The binder covered a patch of a Deinococcus peroxiredoxin built from a short stretch of helix and several loops, where arginines lie among leucines, prolines and a phenylalanine.

Target sequence: MTQIAQQTAPTFELQSSHGPVKLVDHRGKTKVLLYFMREFNCPLCMRNVLALSRMQDTLKQKGVQVIIIGGGDEKSASAVAQRFQLPFPVAADPERSVYRSYNLEKTLGFLQWNGTILIDPQGKIIYRKVSQRPGGSFDQQELQALL

Starting binder, a 78-residue minibinder: QSFAERAERFVRRLEKLFEIARERGSEEAVSLAIDYIAFIEEIKEKISDDGSDEELDKLEKILEEMIDDIEEFLEESQ

Predicted complex (target, then binder):
């Protein structure tokens, strides 16, 4: 079995609803949970973001910083965060370069994969779930078992 | 055969699952069915008429996963 969990997470810097986010700022400090939405206006993805929002107190206690990533501009990211009063950053990747660095492809050139990725404080990927089905990369029970 | 023609059986299956979900009072399954039908409509708008059979087979695999998702949810709520 090839375990992607031993790979170093690609670094990035993105603008977000909560100011700039840099993955390296968490090195030696917290785990990072990245949730890559298919699109900011995807209801199936949003229900997973809201599930993460309800988990926020538990995630914070376990030393996990959530970062939502979407393919859109900073204005759209901020609007989502404000509309749903999300307690974590919503980051904008308008060129989708961070998606590509995490090997989140597009089916047939237009259907963006979504993804859930957990990164330890040493910058290693310890969990990766990706899906072509909208919202299909989120498994709350599986995530909770890892925290 | 176009994506719209291939997708018709999936839309009919989702509509039946929607009715079952409503009869059982499963708000989550009703919401999934609605959102999955909307997703099929999005694909119809974005896909070219020239899609190959192989490309359409990949999309149908995704649609089967959507059906499985709702069916599994309804089985667990029994």
């Amino acid at each position: 079995m090839t375990q992607i969990a031993q790979q170093t997470a690609p670094t990035f810097e993105l603008q977000s609803s909560h100011g700039p986010v840099k993955l390296v700022d968490h090195r030696g400090k917290t785990k990072v949970l990245l949730y890559f939405m298919r699109e900011f206006n995807c209801p199936l993805c949003m229900r997973n973001v809201l599930a993460l929002s309800r988990m926020q107190d538990t995630l914070k206690q376990k030393g996990v910083q959530v970062i939502i990533i979407g393919g859109g501009d900073e204005k759209s990211a901020s609007a989502v965060a404000q509309r749903f009063q999300l307690p974590f950053p919503v980051a904008a990747d308008p060129e989708r370069s961070v998606y590509r660095s995490y090997n989140l492809e597009k089916t047939l050139g237009f259907l963006q994969w979504n993804g859930t990725i957990l990164i330890d404080p040493q910058g290693k990927i310890i969990y990766r779930k990706v899906s072509q089905r909208p919202g299909g990369s989120f498994d709350q029970q599986e995530l909770q078992a890892l925290l | 055969q176009s994506f719209a023609e291939r997708a018709e059986r999936f839309v009919r299956r989702l509509e039946k699952l929607f009715e079952i979900a409503r009869e059982r009072g499963s708000e989550e399954a009703v919401s999934l069915a609605i959102d999955y039908i909307a997703f099929i409509e999005e694909i119809k708008e974005k896909i070219s008429d020239d899609g190959s059979d192989e490309e359409l087979d990949k999309l149908e695999k995704i649609l089967e996963e959507m059906i499985d998702d709702i069916e599994e949810f309804l089985e667990e709520s029994q």

The target's helix contributed P43, L44 and R47, and its loops R38, E39, T107, L108, F110, L111, Q132, R133 and P134. The binder faced them with its second and third helices. All structures and outcomes here were computed, not measured, and real binding may differ. Each variant was made from the template, the best design up to that point.

## Variant 1: E42R

Binder E42, in helix 2, formed a salt bridge with target R38 while lying near the like-charged target E39. Following E42R, the target was predicted to be bound far worse than by the template. The binder could no longer be placed reliably. Reversing the charge probably turned attraction to R38 into repulsion.

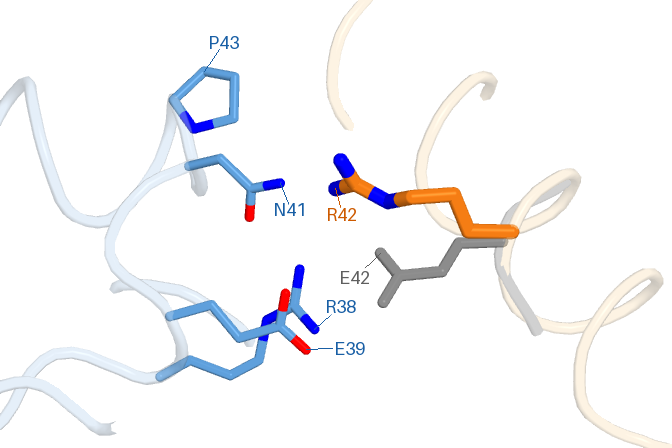
E42R laid onto the template's pose near target R38, E39, N41 and P43, with the old side chain gray, the new one orange and target residues blue. Dashes in these pictures mark polar contacts in a single prediction; the description keeps to bonds found in a majority of the models.

## Variant 2: E65Q

Binder E65, in helix 3, only grazed target R133. Once E65Q was introduced, the design became a much weaker binder in the model. Glutamine still grazed R133, while binder Y36 stopped packing against that arginine. These small shifts did not readily explain so large a drop.

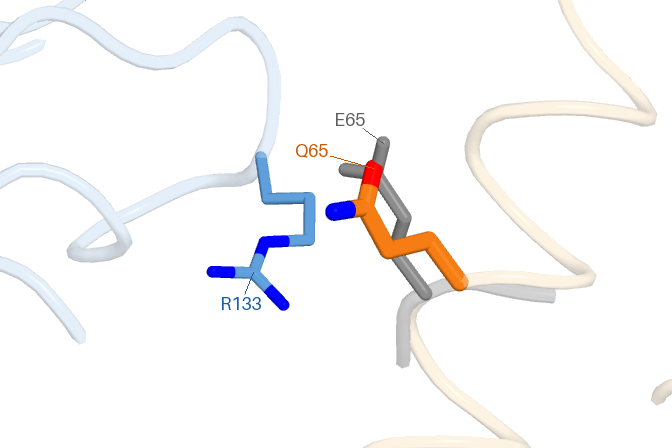
E65Q beside target R133.

## Variant 3: Y36N

Binder Y36, in helix 2, packed against target L44 and R133 and hydrogen-bonded to R133. Our model estimated that Y36N greatly diminished binding. Asparagine made no lasting contact, probably being too short to span the gap. Binder M66 gained packing on target P134, but binder S31 lost its hydrogen bond to target R47, and binder D69 its packing on R133.

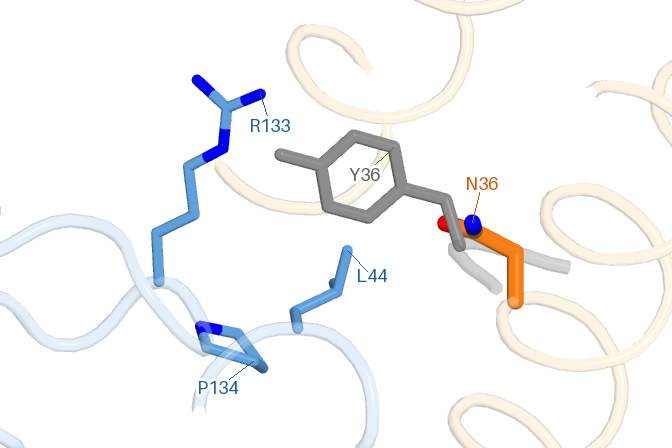
Y36N with target L44, R133 and P134.

## Variant 4: D35A/Y36M/E55Q

Binder D35, in helix 2, rested on target L44 and formed a salt bridge with target R47. Y36 spanned target L44 and R133, and E55, in helix 3, lay against target L108. Next to the template, this variant was predicted to bind worse. A35 packed on target P43 and L44 without the salt bridge, M36 had no stable partner, and Q55 stayed on L108. Either of the first two changes could have been responsible.

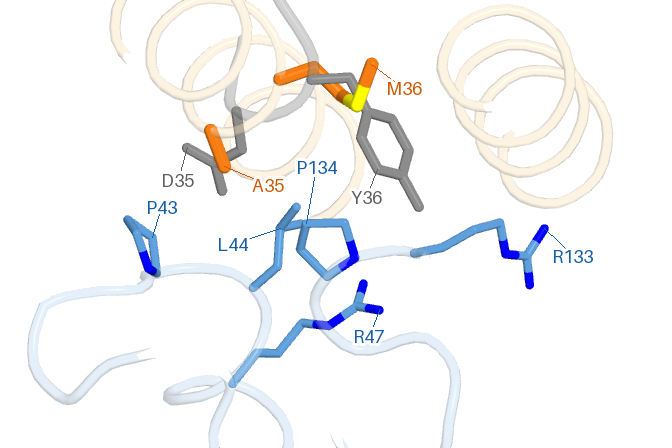
D35A and Y36M with target P43, L44, R47, R133 and P134.

## Variant 5: D35Q/F39Q/D69Y

Binder D35 and D69 paired with target R47 and R133, respectively, and binder F39 nestled against target R38, L111 and P134. Against the template, D35Q/F39Q/D69Y likely lost heavily on binding. No trustworthy complex emerged. The variant gave up both acids and a nonpolar ring together, so their separate costs stayed unknown.

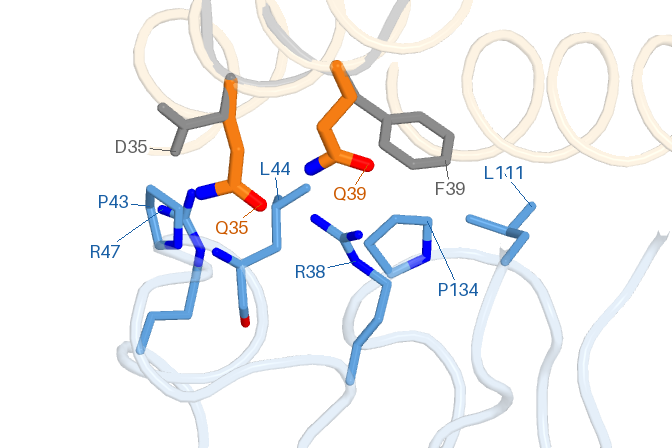
F39Q and D35Q laid onto the template's pose near target R38, P43, L44, R47, L111 and P134.

## Variant 6: D35F

Binder D35 offered its charge to target R47 and leaned on target L44. Following D35F, predicted binding was far worse than the template's. The ring packed on target P43, L44 and P134, but the salt bridge vanished, as did binder Y36's hold on target R133 and binder S31's bond to R47. The added nonpolar contact apparently could not repay the lost polar interactions.

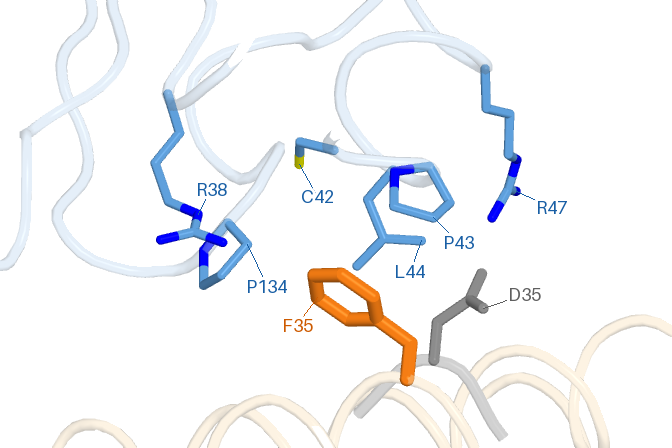
D35F with target R38, C42, P43, L44, R47 and P134.

## Variant 7: E42Q

Glutamine has nearly the shape of binder E42, the partner of target R38, but no charge. Once E42Q was introduced, the design was expected to be a much weaker binder. Its position on the target became uncertain. Together with E42R, this suggested that the negative charge itself mattered, despite the nearby target E39.

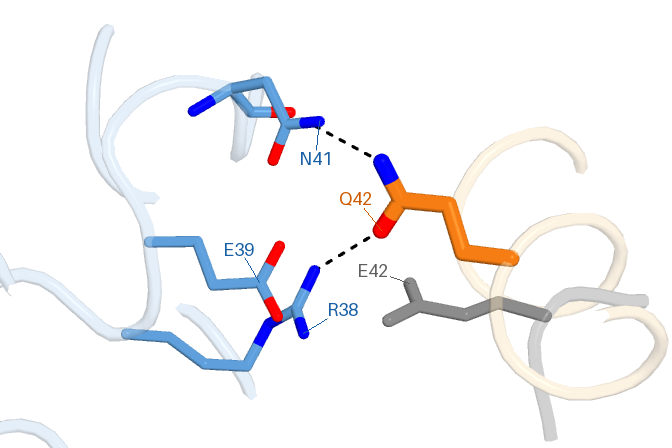
E42Q near target R38, E39 and N41.

## Variant 8: D35S

This mutation put a small, neutral polar group where binder D35 met target L44 and R47. Our model estimated that D35S diminished binding. Serine kept the packing on L44, but both the salt bridge and binder S31's hydrogen bond to R47 were gone. The drop was milder than with phenylalanine, consistent with a cost for losing the charge and a further one for bulk.

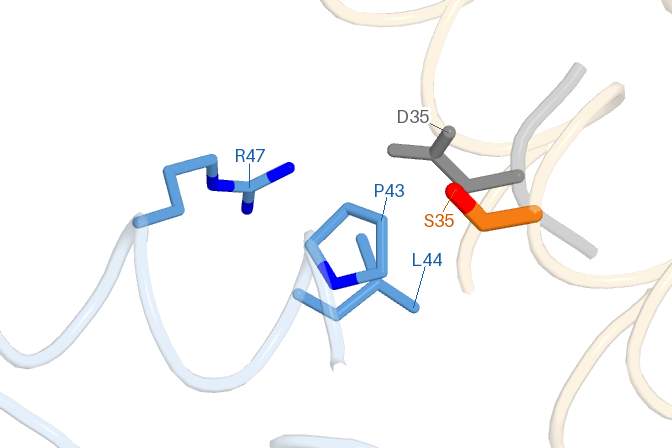
D35S with target P43, L44 and R47.

## Variant 9: L32Q

Binder L32, in helix 2, brushed target L44 and R47. Next to the template, the L32Q variant bound worse in the prediction. Glutamine retained only a faint touch on R47. Leucine may have provided useful nonpolar cover beside L44, although the contacts were thin evidence.

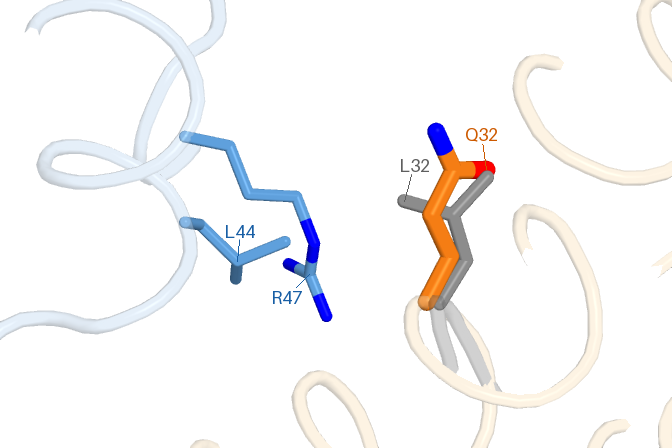
L32Q beside target L44 and R47.

## Variant 10: D35E/I43V/D69M

Binder D35 and D69 formed salt bridges with target R47 and R133, and binder I43 lightly touched target F110. Against the template, D35E/I43V/D69M likely lost by a wide margin. The model found no convincing placement. Keeping an acid at position 35 was not enough here, though its extra length, the smaller valine and the lost charge at 69 could not be separated.

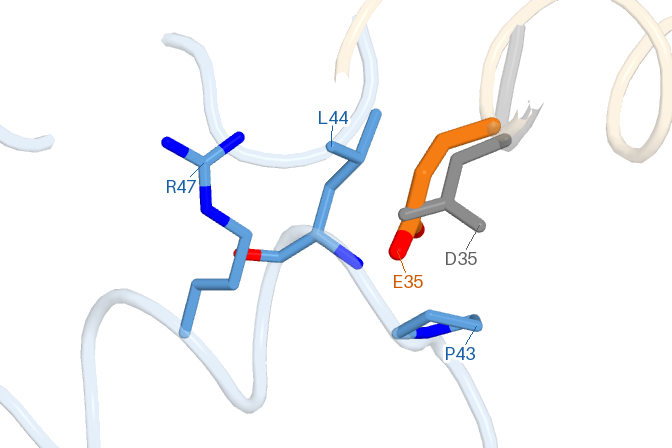
D35E with target P43, L44 and R47.

## Variant 11: D35S/Y36M/E55Q

Binder D35 engaged target L44 and R47, Y36 engaged L44 and R133, and E55 sat on target L108. Following D35S/Y36M/E55Q, the target was predicted to be bound far worse. S35 packed on target P43, M36 held nothing steadily, and Q55 remained on L108. Binder K46 also lost its salt bridge with target E39. This variant differed from variant 4 only at position 35, so serine seemed less suitable than alanine in this setting, perhaps because P43 and L44 are nonpolar.

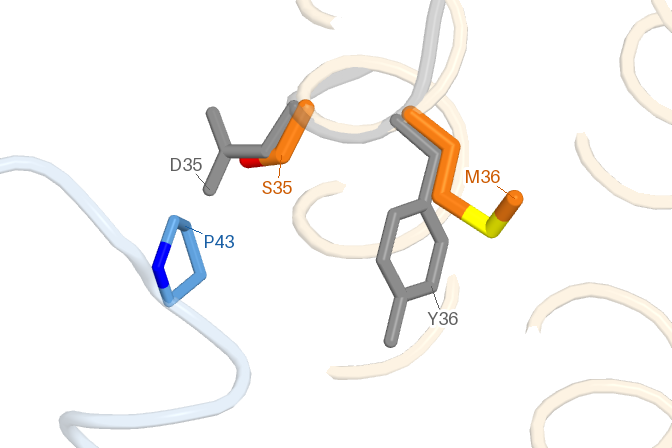
D35S and Y36M near target P43, with the old binder laid onto the new pose.

## Variant 12: E65S

Binder E65 lay at the fringe of target R133. Once E65S was introduced, the design became a tighter binder in the model and took over as the template. Serine also barely reached R133, and binder L32 now packed against target R47. Since glutamine had fared badly here, small size seemed more relevant than loss of charge, but the contacts did not settle the reason.

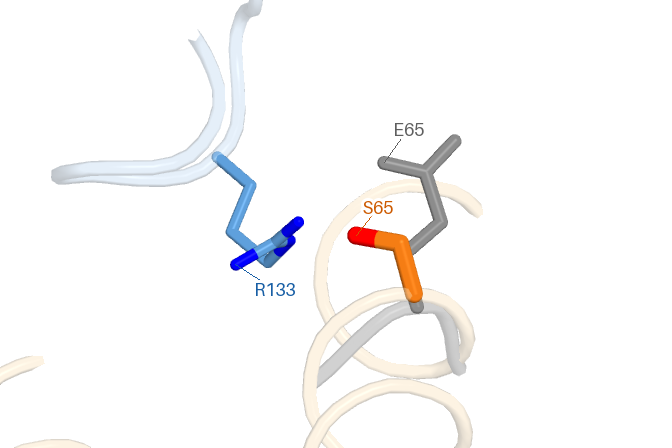
E65S beside target R133.

## Variant 13: Y36H

Binder Y36 still linked target L44 and R133. Our model estimated that Y36H sharply diminished binding. Histidine kept L44 but lost R133, which also lost packing from binder D69. New contacts, including a hydrogen bond from binder S65 to R133 and packing of binder K58 on target T107, did not compensate. The smaller ring probably lacked the reach of tyrosine and its hydroxyl.

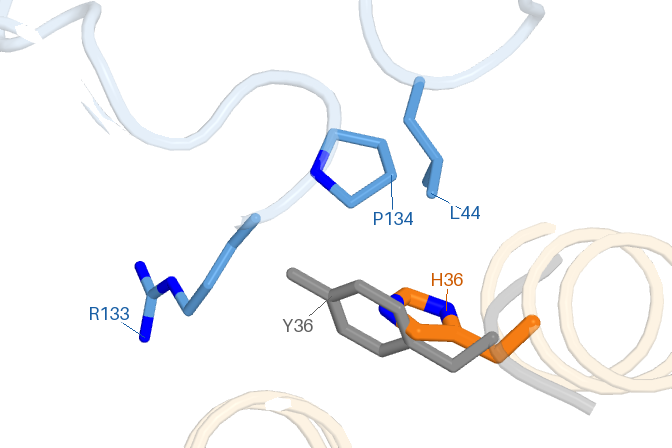
Y36H with target L44, R133 and P134.

## Variant 14: E42H/E55W/S65Y

Binder E42 paired with target R38, E55 packed on target L108, and S65 skimmed target R133. Next to the template, this variant was expected to bind far worse. No dependable binding geometry was found. Losing the acid at 42 might have sufficed, as it had earlier, though the large rings at 55 and 65 could also have interfered.

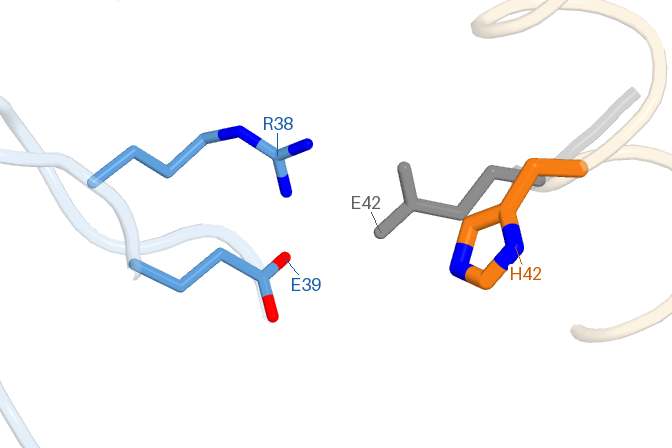
E42H laid onto the template's pose near target R38 and E39.

## Variant 15: L32V/E42N/S65E

Binder L32 lay against target R47, E42 balanced target R38, and S65 just reached target R133. Against the template, L32V/E42N/S65E likely lost badly on binding. The arrangement of the complex was again unresolved. The variant removed the charge at 42 and undid the favorable serine, so valine's own effect could not be read.

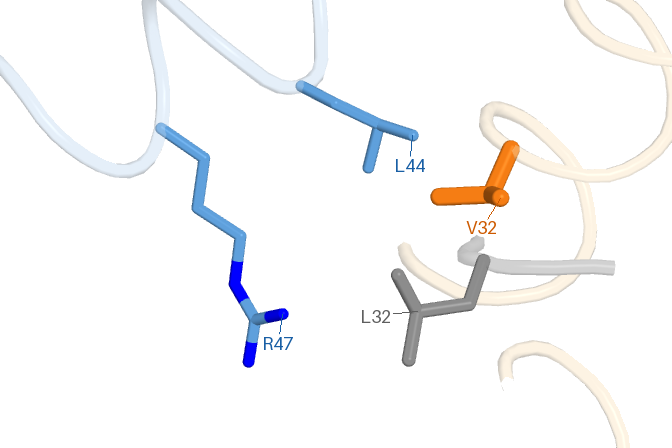
L32V near target L44 and R47.

## Variant 16: E28D/G51L/M66A

Binder E28, which had paired with target R47 in the starting design, now had no stable contact, nor did G51 in the loop before helix 3. Binder M66 packed on target R133. Following E28D/G51L/M66A, the target was predicted to be bound better, and this variant became the template.

D28 stayed free, L51 grazed target L108, and A66 only brushed R133. Binder I47 gained packing on target F110 and binder S65 hydrogen-bonded to R133, while binder S31 let go of target R47. More room around R133 or a better-seated loop may have helped, but no mutation could be credited alone.

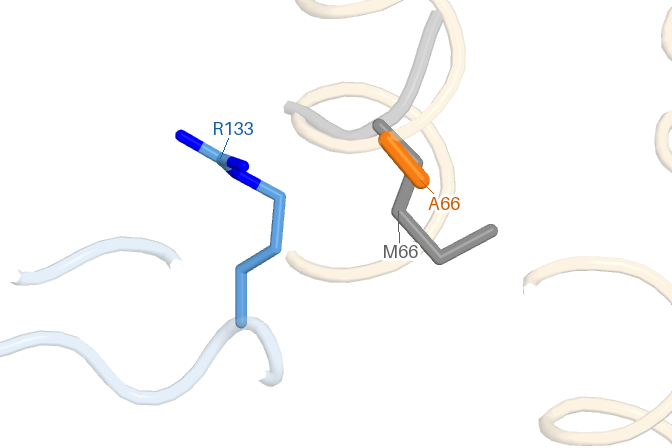
M66A beside target R133.

## Variant 17: L32T/K46R/K61R

Binder L32 packed on target R47, and K61 had no lasting contact. Binder K46 lay on target F110 and formed a salt bridge with target E39, close to the like-charged target R38. Once L32T/K46R/K61R was introduced, the modelled binder was neither clearly tighter nor weaker, and the template stayed. T32 grazed target L44 and R47, and R61 remained free. R46 kept F110 but left both charged neighbors, so the lost attraction and relieved repulsion may have cancelled.

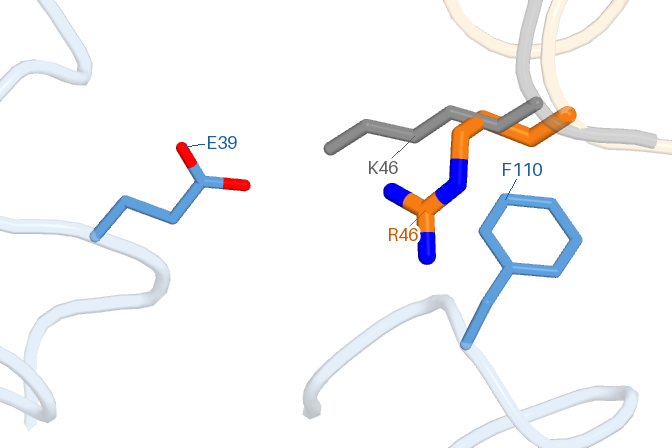
K46R with target E39 and F110.

## Variant 18: L51V

Binder L51 made only glancing contact with target L108. Our model estimated that L51V greatly diminished binding. Valine grazed L108 too, and binder K46 moved away from target R38, neither of which accounted for the drop. A side chain branched next to the backbone may have suited this loop poorly.

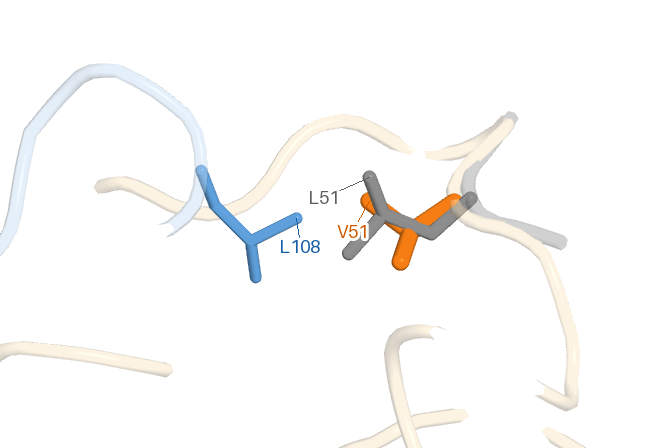
L51V beside target L108.

## Variant 19: Y36H/I47A/S65E

Binder Y36 and S65 both hydrogen-bonded to target R133, with Y36 also on target L44, and binder I47 packed on target F110. Next to the template, this variant bound far worse in the prediction. H36 kept only L44, E65 merely skirted R133, and A47 still met F110. Binder D35 also lost its salt bridge with target R47. A weaker grip on R133 was a plausible cause, echoing Y36H alone.

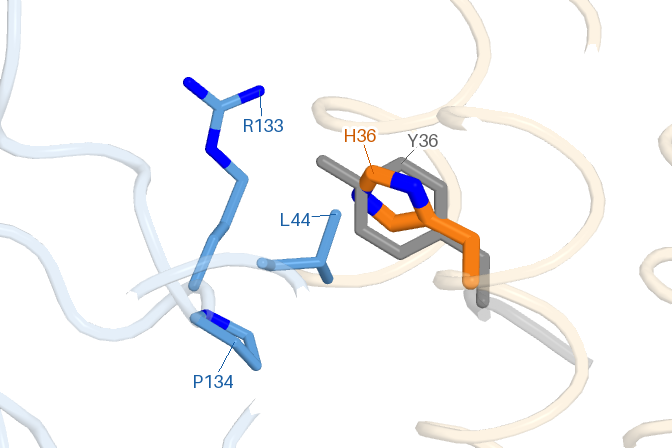
Y36H with target L44, R133 and P134.

## What the predictions favored

The best design was variant 16, carrying E28D/G51L/E65S/M66A. It was predicted to bind far better than the start, with a confidently modelled interface.

Final binder: QSFAERAERFVRRLEKLFEIARERGSEDAVSLAIDYIAFIEEIKEKISDDLSDEELDKLEKILESAIDDIEEFLEESQ

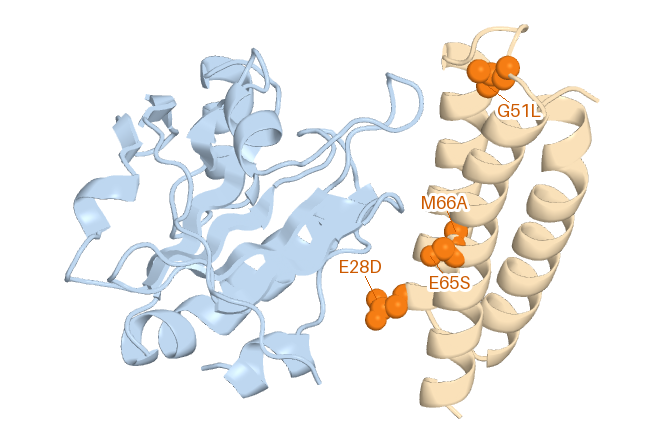
The final complex, with the target pale blue, the binder pale orange and side chains that differ from the start as orange spheres.

The predictions favored a binder that met the target's arginines with acids: E42 for target R38, D35 for target R47 and D69 for target R133. The evidence was direct at 42 and 35, whereas D69 was only changed alongside other residues. Tyrosine was preferred at 36, where it reached both target L44 and R133, and a small serine at 65 completed the hydrogen bonding to R133, with alanine accommodated beside it.

Nonpolar contacts filled out the modelled interface: binder F39 on target R38, L111 and P134, binder I43 and I47 on target F110, binder L59 on target L108, and binder I62 on target Q132 and R133. Leucine was favored over glutamine at 32 and over valine at 51. The predictions argued against removing the acid at 42 or 35, adding a bulky ring at 35, replacing Y36, or placing glutamine at 65.